Changing a minibinder against a DUF222 domain-containing protein

The target is a DUF222 domain-containing protein from Aeromicrobium, or possibly one domain of it.

Target sequence: MDEVDERRARNTVRWSSMLVDNLLQLEPGDPDAVHVARDLVSARHEVDELQAAHPSAPWAPTAVGLLSTAAGRAEAILRSRHGLTDADLDRLGLLPLVDAGVPAAGNEA

Starting binder sequence: MSEREREERHRKMAEILLEWAREKLPEELTVEAVREVIEKLRKVGLDIRMEDLGEVFDIADDAREEVRRERRRR

Computed backbone of the complex, before any changes:
């Protein structure tokens, strides 16, 4: 169980790094940018689930931290290179990439 | 999914990914390469989700290593 889930975390981190690099390489306006960003949201959910399942495992917070870094880089690229606004991120389901964006009433309403 | 179905699914993925590796032999798995592989798997009816990515990476890495061994021996 722990070995299988540790490997899942490593593979998810590997995938997240590839996704960030892809976002940086995609041309502004490429519709794939949103698809790539949604994959990163899914990757973040995966490591969060792994941490919840393994609260004492030292590899779990490491994976969560690496995904947090990847999410922050992705957010910056989406805003600066791909021109996405706060409203765009909300509308497209990309708010989970934003560490501080949890308004109580406006979230997915 | 039964154990038999899971084992057959894995075997099918391994066959497809080995064939892909023989054709492409990428130096690294890029997002484009991974998406190409997932699309090929989906065309034969294999549903690939986030939790399946580890299996995809493992099989792809093994396939690429196998092809490299084949080319060094020949």
């Amino acid at each position: 169980m722990d070995e299988v889930d540790e490997r899942r975390a490593r593979n998810t981190v590997r995938w997240s790094s590839m996704l960030v690099d892809n976002l940086l390489q995609l041309e502004p306006g490429d519709p794939d940018a949103v698809h790539v960003a949604r994959d990163l949201v899914s990757a973040r959910h995966e490591v969060d689930e792994l941490q919840a399942a393994h609260p004492s495992a030292p590899w779990a917070p490491t994976a969560v931290g690496l995904l947090s870094t990847a999410a922050g880089r992705a957010e910056a690229i989406l805003r600066s290179r791909h021109g996405l606004t706060d409203a765009d991120l909300d509308r497209l389901g990309l708010l989970p990439l934003v560490d501080a964006g949890v308004p109580a009433a406006g979230n997915e309403a | 999914m039964s154990e038999r179905e899971r084992e057959e699914r894995h075997r099918k993925m391994a066959e497809i990914l080995l064939e892909w590796a023989r054709e492409k032999l990428p130096e690294e798995l890029t997002v484009e390469a991974v998406r190409e592989v997932i699309e090929k798997l989906r065309k034969v009816g294999l549903d690939i989700r986030m939790e399946d990515l580890g299996e995809v990476f493992d099989i792809a890495d093994d396939a690429r290593e196998e092809v490299r061994r084949e080319r060094r021996r020949r």

Every structure here, and every gain, loss or lack of effect, is computed rather than measured.

1. Is Leu29Lys + Arg35Phe + Met50Ser + Arg64Ser tolerated in the starting binder without loss of affinity? Prediction: No, affinity falls. The binder gains a charge at loop position 29 and an aromatic ring in helix 2, while two long side chains in helix 3 shrink. Neither this variant nor the start can be placed reliably on the target, so contacts cannot explain the result. The start remains the running best.

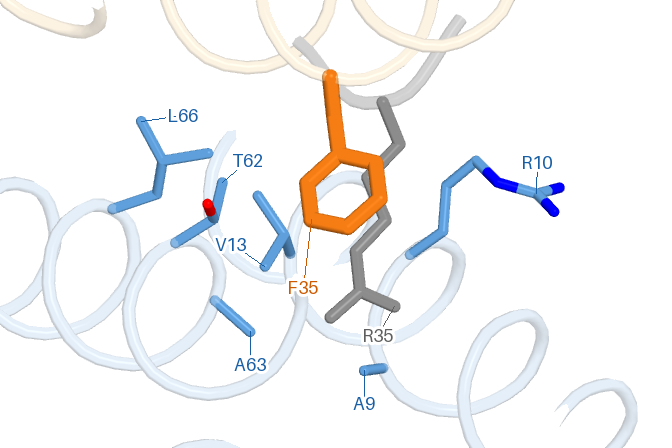
Binder change Arg35Phe, with the old binder laid onto the new pose, showing the old side chain in gray, the new in orange, and target residues including Arg10, Val13 and Leu66 in blue. Throughout, dashed lines are the polar contacts of just the one model drawn; the text follows the consensus of the predictions, so the two can differ.

2. Which verdict describes the binding consequence of Val31Ser + Met50Tyr + Phe57His + Asp58Ser in the binder? Prediction: Decline. Three hydrophobic side chains acquire polar groups, and helix 3 loses a negative charge. With no dependable model of the complex, no single change can be blamed.

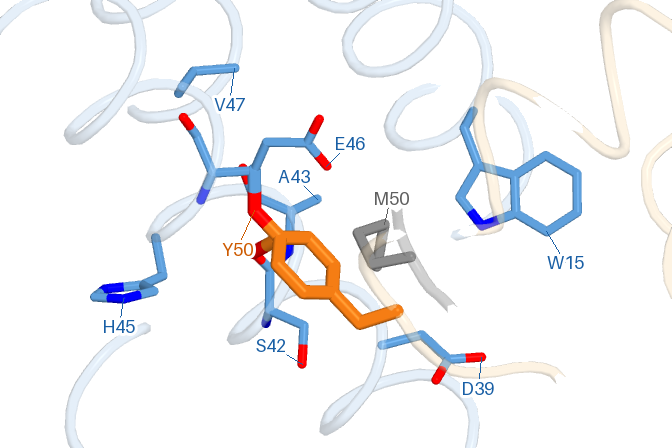
Binder change Met50Tyr, with target Trp15, Ser42, Ala43 and Glu46.

3. What consequence does Val31Thr + Arg35Lys + Met50Gln have for the binder's hold on the target? Prediction: Binding becomes weaker. The changes are chemically modest: threonine keeps valine's branching, lysine keeps arginine's charge, and glutamine is about as long as methionine. The binder's placement stays uncertain, as does the cause of the decline.

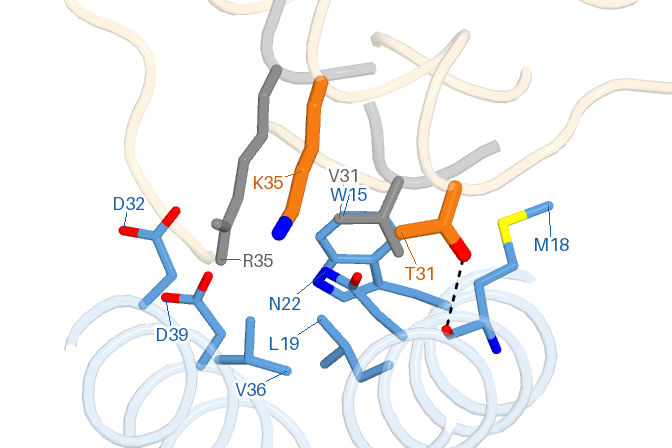
Binder changes Val31Thr + Arg35Lys, with target Trp15, Met18, Asn22 and Asp39.

4. Is the binder variant Val31Pro + Arg35Lys + Phe57Tyr expected to enhance or reduce affinity? Prediction: It is expected to reduce it. Proline constrains the backbone at the beginning of helix 2, and tyrosine adds a hydroxyl to the ring at position 57. There are no trustworthy contacts to show whether either matters.

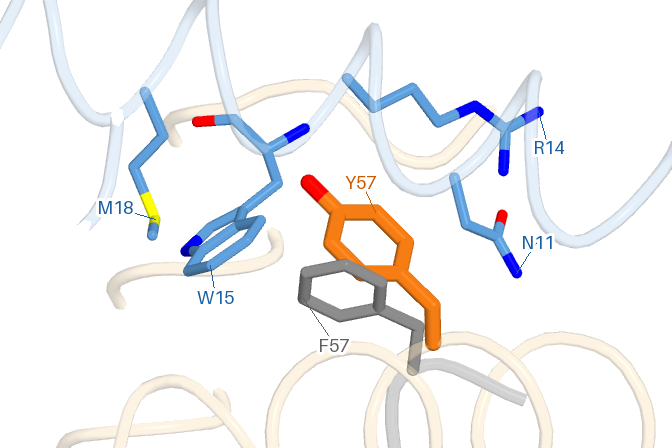
Binder change Phe57Tyr, with target Asn11, Arg14, Trp15 and Met18.

5. Does the binder tolerate Met50Phe + Gly54Glu + Phe57Tyr + Asp58Val without losing affinity? Prediction: No, affinity is lost. All four changes lie in helix 3, adding bulk and moving a negative charge by about one turn. No clear binding arrangement emerges, and the start is kept.

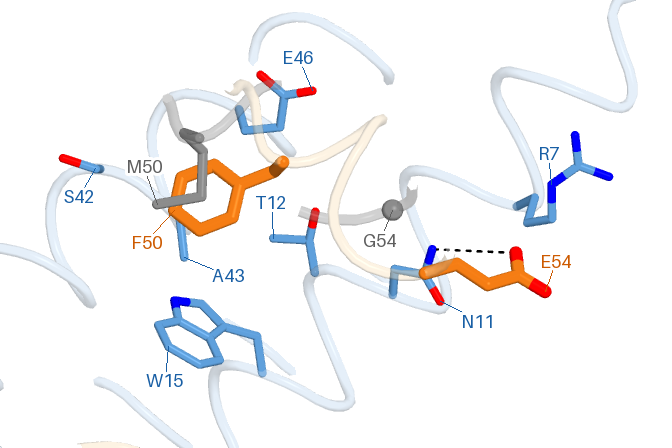
Binder changes Met50Phe + Gly54Glu, with target Arg7, Asn11, Trp15 and Glu46.

6. What does the binder variant Leu29Gln + Phe57Tyr + Asp58Tyr mean for binding? Prediction: Decline. A loop leucine turns polar, and two tyrosines now sit side by side in helix 3. Large rings can bury much surface, but this variant still finds no convincing seat on the target.

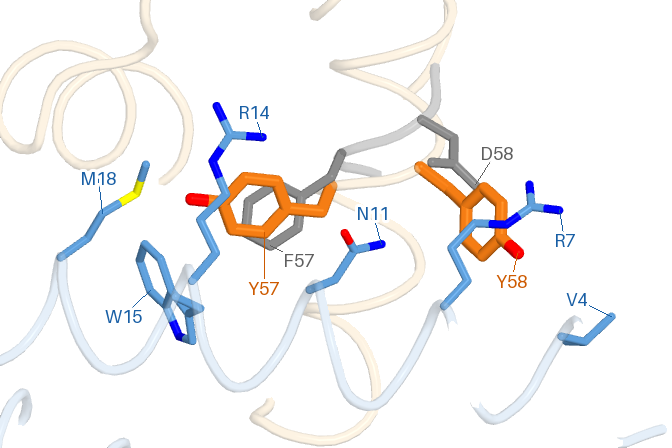
Binder changes Phe57Tyr + Asp58Tyr, with target Arg7, Asn11, Arg14 and Trp15.

7. What consequence does Thr30Ser + Arg35Glu + Phe57Leu in the binder have for binding? Prediction: It becomes weaker. The loop loses a methyl group, position 35 reverses its charge, and position 57 trades a ring for a smaller aliphatic side chain. The modelled complex is too uncertain to separate these effects.

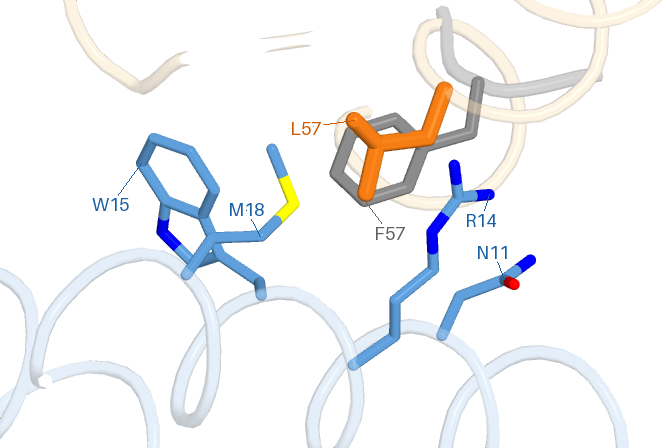
Binder change Phe57Leu, with target Asn11, Arg14, Trp15 and Met18.

8. Is Arg35Phe + Met50Lys + Arg64Gln in the binder expected to be affinity-enhancing or affinity-reducing? Prediction: Reducing. As in variant 1, phenylalanine at position 35 accompanies changes at 50 and 64, so its own effect is unknown. Again there is no reliable interface to inspect.

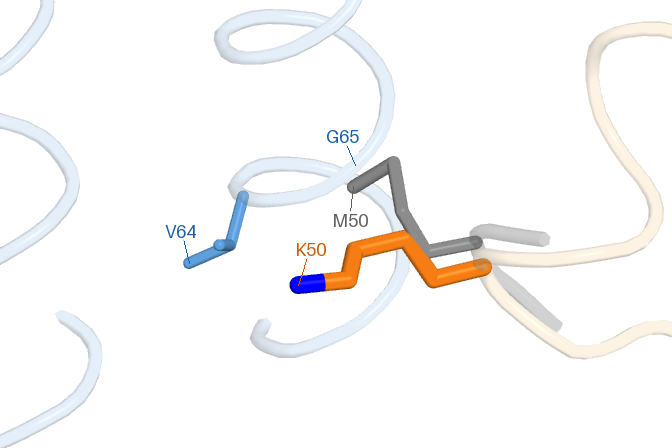
Binder change Met50Lys, with target Val64 and Gly65 and the old binder laid onto the new pose.

9. Can the binder take Leu29Tyr + Arg35Asn + Met50Gln without loss of affinity? Prediction: No, affinity drops. The loop gains a ring, and neutral amides replace a charged residue in helix 2 and a hydrophobic one in helix 3. How this variant meets the target is unresolved.

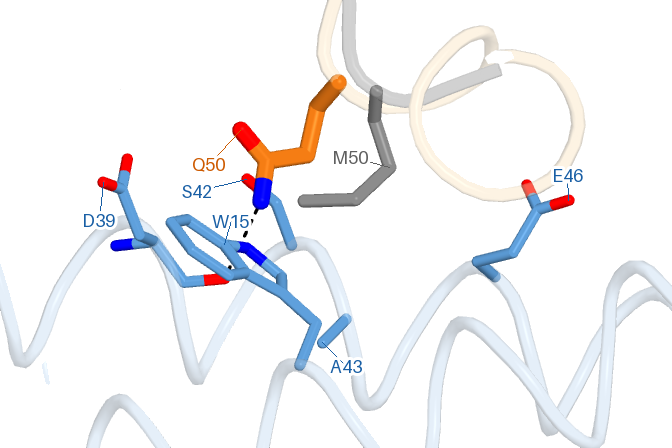
Binder change Met50Gln, with target Trp15, Ser42, Ala43 and Glu46.

10. Which word sums up the binding effect of Val31Ala + Val34Gln + Phe57Tyr + Asp58Gly in the binder? Prediction: Decline. Helix 2 loses hydrophobic surface, and helix 3 receives a glycine, which tends to loosen helices. Either might contribute, but there are no firm contacts to support that inference.

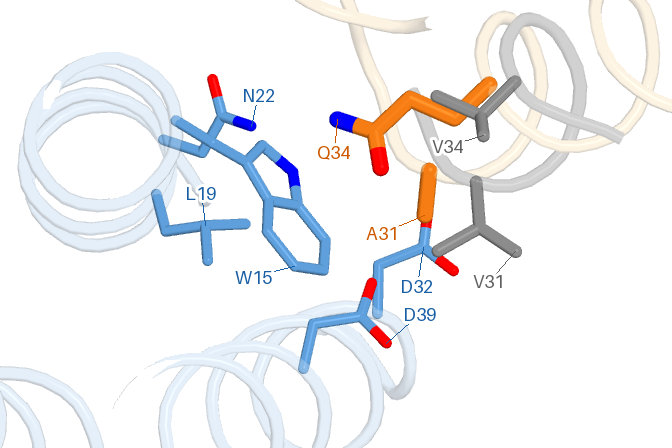
Binder changes Val31Ala + Val34Gln, with target Trp15, Leu19 and Asn22 and the old binder laid onto the new pose.

11. What happens to binding when the binder carries Val34Asp + Met50Ile + Leu53Tyr + Phe57Leu? Prediction: It becomes weaker. A charge replaces a hydrophobic side chain in helix 2, and three side chains in helix 3 change shape. The docking is too doubtful to supply a reason, and the start is still the running best.

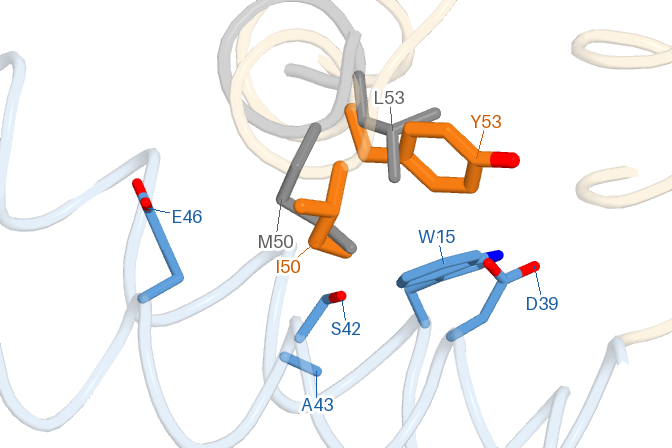
Binder changes Met50Ile + Leu53Tyr, with target Trp15, Asp39, Ala43 and Glu46.

12. Is the binder variant Arg35Tyr + Gly54Ser + Phe57Leu expected to enhance or reduce affinity? Prediction: It is expected to enhance it greatly. Where the start has no dependable placement, this variant settles against the target's helices. In helix 2, binder Tyr35 lies against target Trp15, His35 and Asp39 and hydrogen-bonds to Asp39. In helix 3, binder Ser54 meets target Arg8 and Asn11 and hydrogen-bonds to Asn11, which binder Leu57 also touches. Tyrosine plausibly suits its patch by offering a ring to the aromatic residues and a hydroxyl to the acid. The credit belongs to the set, however: Leu57 also appears in variants 7 and 11, which fare worse than the start. All three changes pass into the new running best.

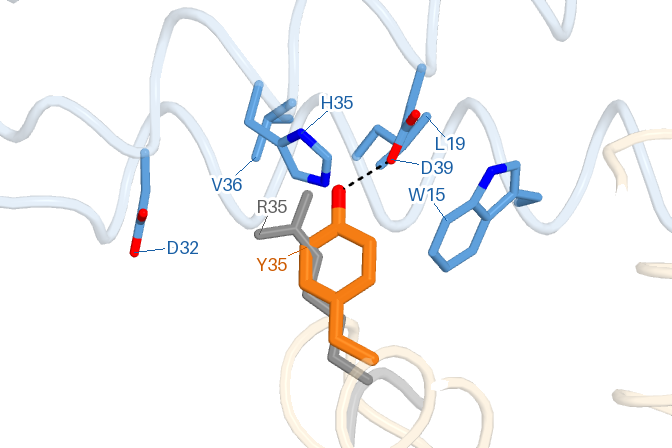
Binder change Arg35Tyr, with target Trp15, Leu19, His35 and Asp39.

13. Is Met50Gln + Glu51Arg + Arg68Leu tolerated in the binder without loss of affinity? Prediction: Yes, with affinity about unchanged. In helix 3, binder Gln50 keeps methionine's contacts with target Ser42, Ala43 and Glu46 but loses Trp15. Binder Glu51 only grazes target Arg8 and Glu46, whereas Arg51 brings a like charge near Arg8. Binder position 68 makes no lasting contact either way. Elsewhere, binder Arg64 no longer sits close to the equally positive target Arg14, so small costs and gains may cancel. The running best remains variant 12.

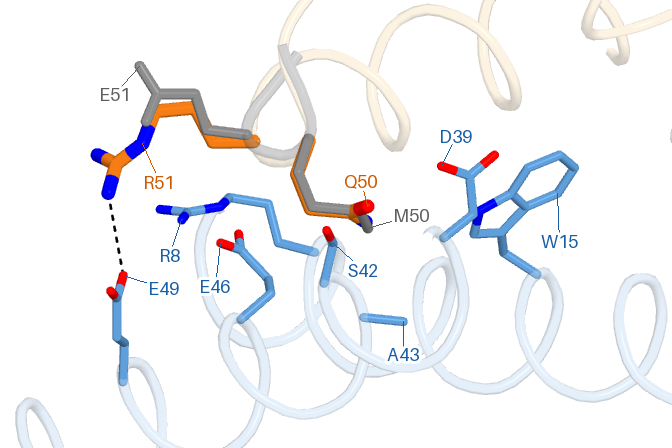
Binder changes Met50Gln + Glu51Arg, with target Arg8, Trp15, Ser42 and Glu46.

14. What is the binding consequence of Glu32Leu + Leu57Phe + Asp61Leu in the binder? Prediction: Decline, and a large one. In the running best, binder Glu32 hydrogen-bonds to target Asn22, binder Leu57 rests on target Asn11, and binder Asp61 forms a salt bridge with target Arg14. The variant no longer has a well-defined position on the target. Leucine can supply neither polar interaction, and the restored phenylalanine may fit poorly, but these possible causes are not separated. The changes are dropped.

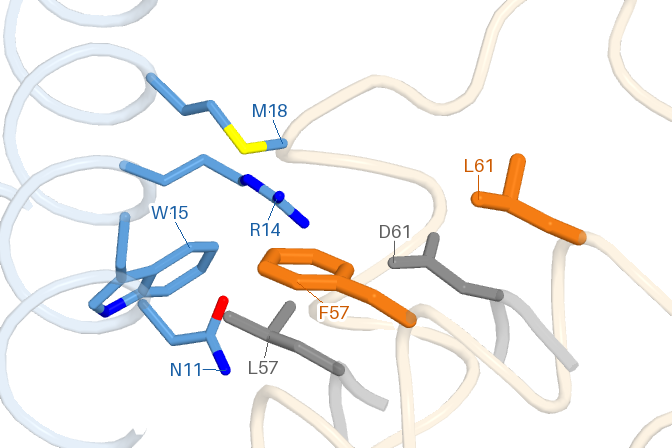
Binder changes Leu57Phe + Asp61Leu, with target Asn11, Arg14, Trp15 and Met18.

15. What consequence does Leu29His + Glu32Asp + Met50Trp + Leu57Lys in the binder have for binding? Prediction: It becomes far weaker. Beforehand, binder Leu29 brushes target Arg14 and Met18, binder Glu32 bonds to target Asn22, binder Met50 fits against target Trp15, Ser42, Ala43 and Glu46, and binder Leu57 touches target Asn11. Afterward, no reliable interface remains. Tryptophan may be too bulky, lysine may be repelled by target Arg14, or aspartate may fall short of Asn22, though none is tested alone. Variant 12 stays the running best.

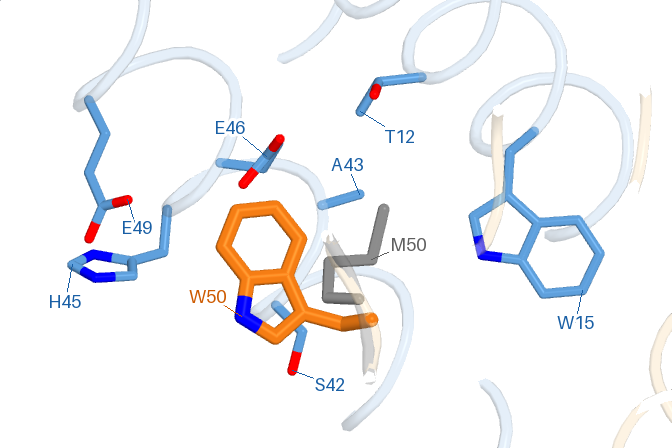
Binder change Met50Trp, with target Trp15, Ser42, Ala43 and Glu46 and the variant laid onto the earlier design's pose.

16. Is Val31Ala + Met50Gln + Glu51Arg + Arg73Leu in the binder expected to be affinity-enhancing or affinity-reducing? Prediction: Enhancing. Binder Ala31 retains valine's contacts with target Trp15, Met18 and Asn22 but gives up Leu19. Binder Tyr35 now reaches that leucine, and binder Leu29 settles onto target Met18. Binder Gln50 again loses target Trp15, binder Arg51 only skims target Arg8 and Glu46, and binder position 73 has no stable contact before or after. Since Met50Gln + Glu51Arg also occurs in the neutral variant 13, a reasonable inference is that the smaller alanine lets its neighbours fit more closely, although the two variants also differ at 68 and 73. All four changes are carried forward.

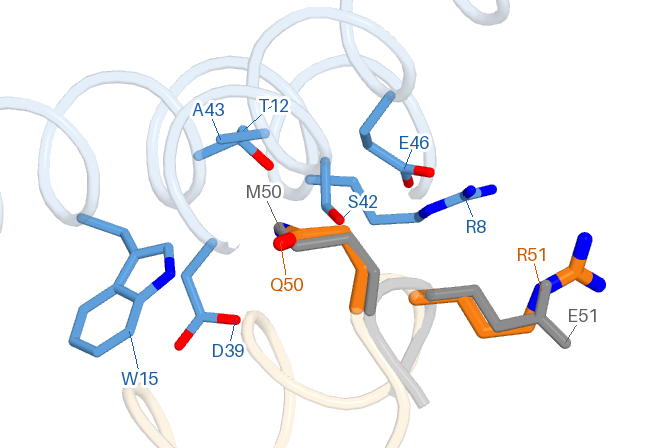
Binder changes Met50Gln + Glu51Arg, with target Arg8, Thr12, Trp15 and Glu46.

17. Does the binder tolerate Leu17Ile + Ala33Asp + Leu53Ile without losing affinity? Prediction: Yes, and affinity even improves. Binder positions 17, in helix 1, and 33, in helix 2, have no persistent contact with the target in either form. In helix 3, binder Ile53 leans on target Trp15, as leucine does. Its different branching might fit the ring better, or the other changes might act through the binder's fold, but the contacts do not explain the gain. This variant becomes the running best.

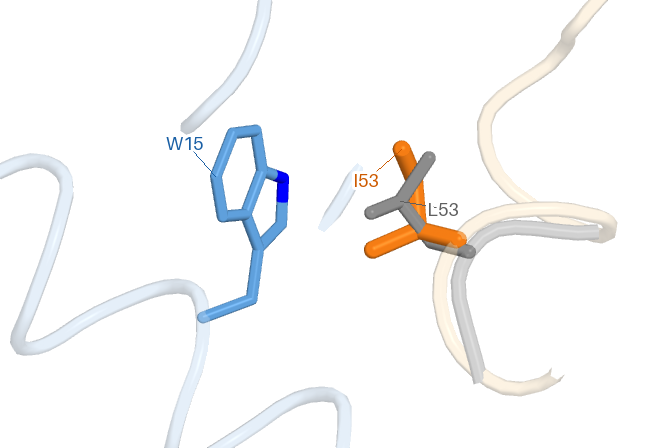
Binder change Leu53Ile, with target Trp15.

18. Which verdict describes the binding consequence of Glu32Leu + Tyr35Gln + Asp58Phe in the binder? Prediction: Decline, and a steep one. Binder Tyr35 nestles against target Trp15, Leu19, His35, Val36 and Asp39 and hydrogen-bonds to Asp39, whereas Gln35 merely brushes Asn22 and Val36. Binder Phe58 still touches target Arg7 but loses aspartate's salt bridge to it and its hydrogen bond to target Asn11. Binder Ser54 also loses its packing against Asn11. Binder position 32 makes only glancing contact with target Asn22 either way, so the losses at 35 and 58 are the likelier causes. The changes are not kept.

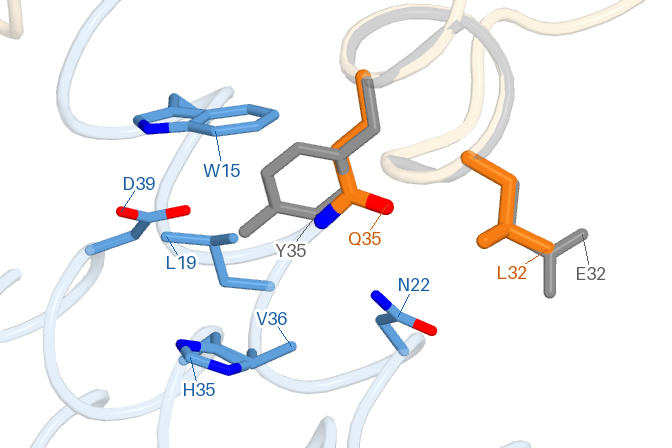
Binder changes Tyr35Gln + Glu32Leu, with target Trp15, Asn22, Val36 and Asp39.

The best design overall is variant 17, which accumulates the changes of variants 12, 16 and 17 and is predicted to bind far better than the start.

Final binder sequence: MSEREREERHRKMAEIILEWAREKLPEELTAEDVYEVIEKLRKVGLDIRQRDISEVLDIADDAREEVRRERRLR

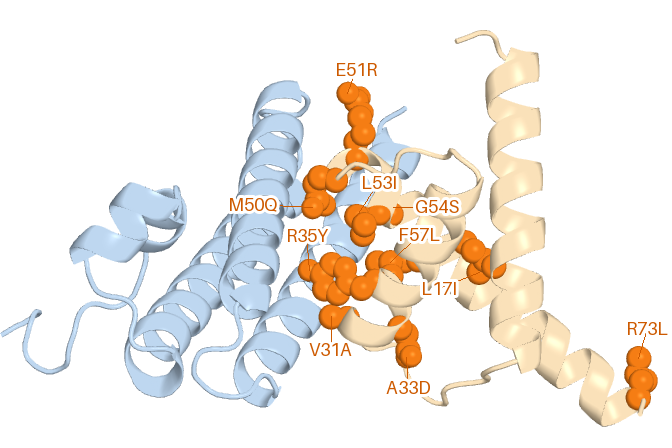
The whole final complex, with the target in pale blue, the binder in pale orange and the side chains that differ from the start as orange spheres.

For this target, the predictions favor a binder that covers the hydrophobic patch of target Trp15, Met18 and Leu19 and pairs with the polar residues around it. In binder helix 2, that means a small side chain such as alanine at 31, a hydrophobic valine at 34, and tyrosine at 35, which combines broad packing with a hydrogen bond to target Asp39. In binder helix 3, they favor aliphatic side chains at 53 and 57: isoleucine against target Trp15, and leucine against target Asn11 and Met18. Binder position 50 accepts a flexible glutamine or methionine against target Ser42, Ala43 and Glu46. Binder Ser54 and Asp58 hydrogen-bond to target Asn11, while binder Asp58 and Asp61 form salt bridges with target Arg7 and Arg14, respectively.

The predictions disfavor variants that replace binder Tyr35 with glutamine, exchange the acids at 58 or 61 for hydrophobic residues, or put tryptophan at 50 or phenylalanine or lysine at 57. Binder Arg64 remains near target Arg14, a like-charge pairing that appears tolerated. Because every variant combines several changes, these preferences are inferences from groups of changes and their modelled contacts.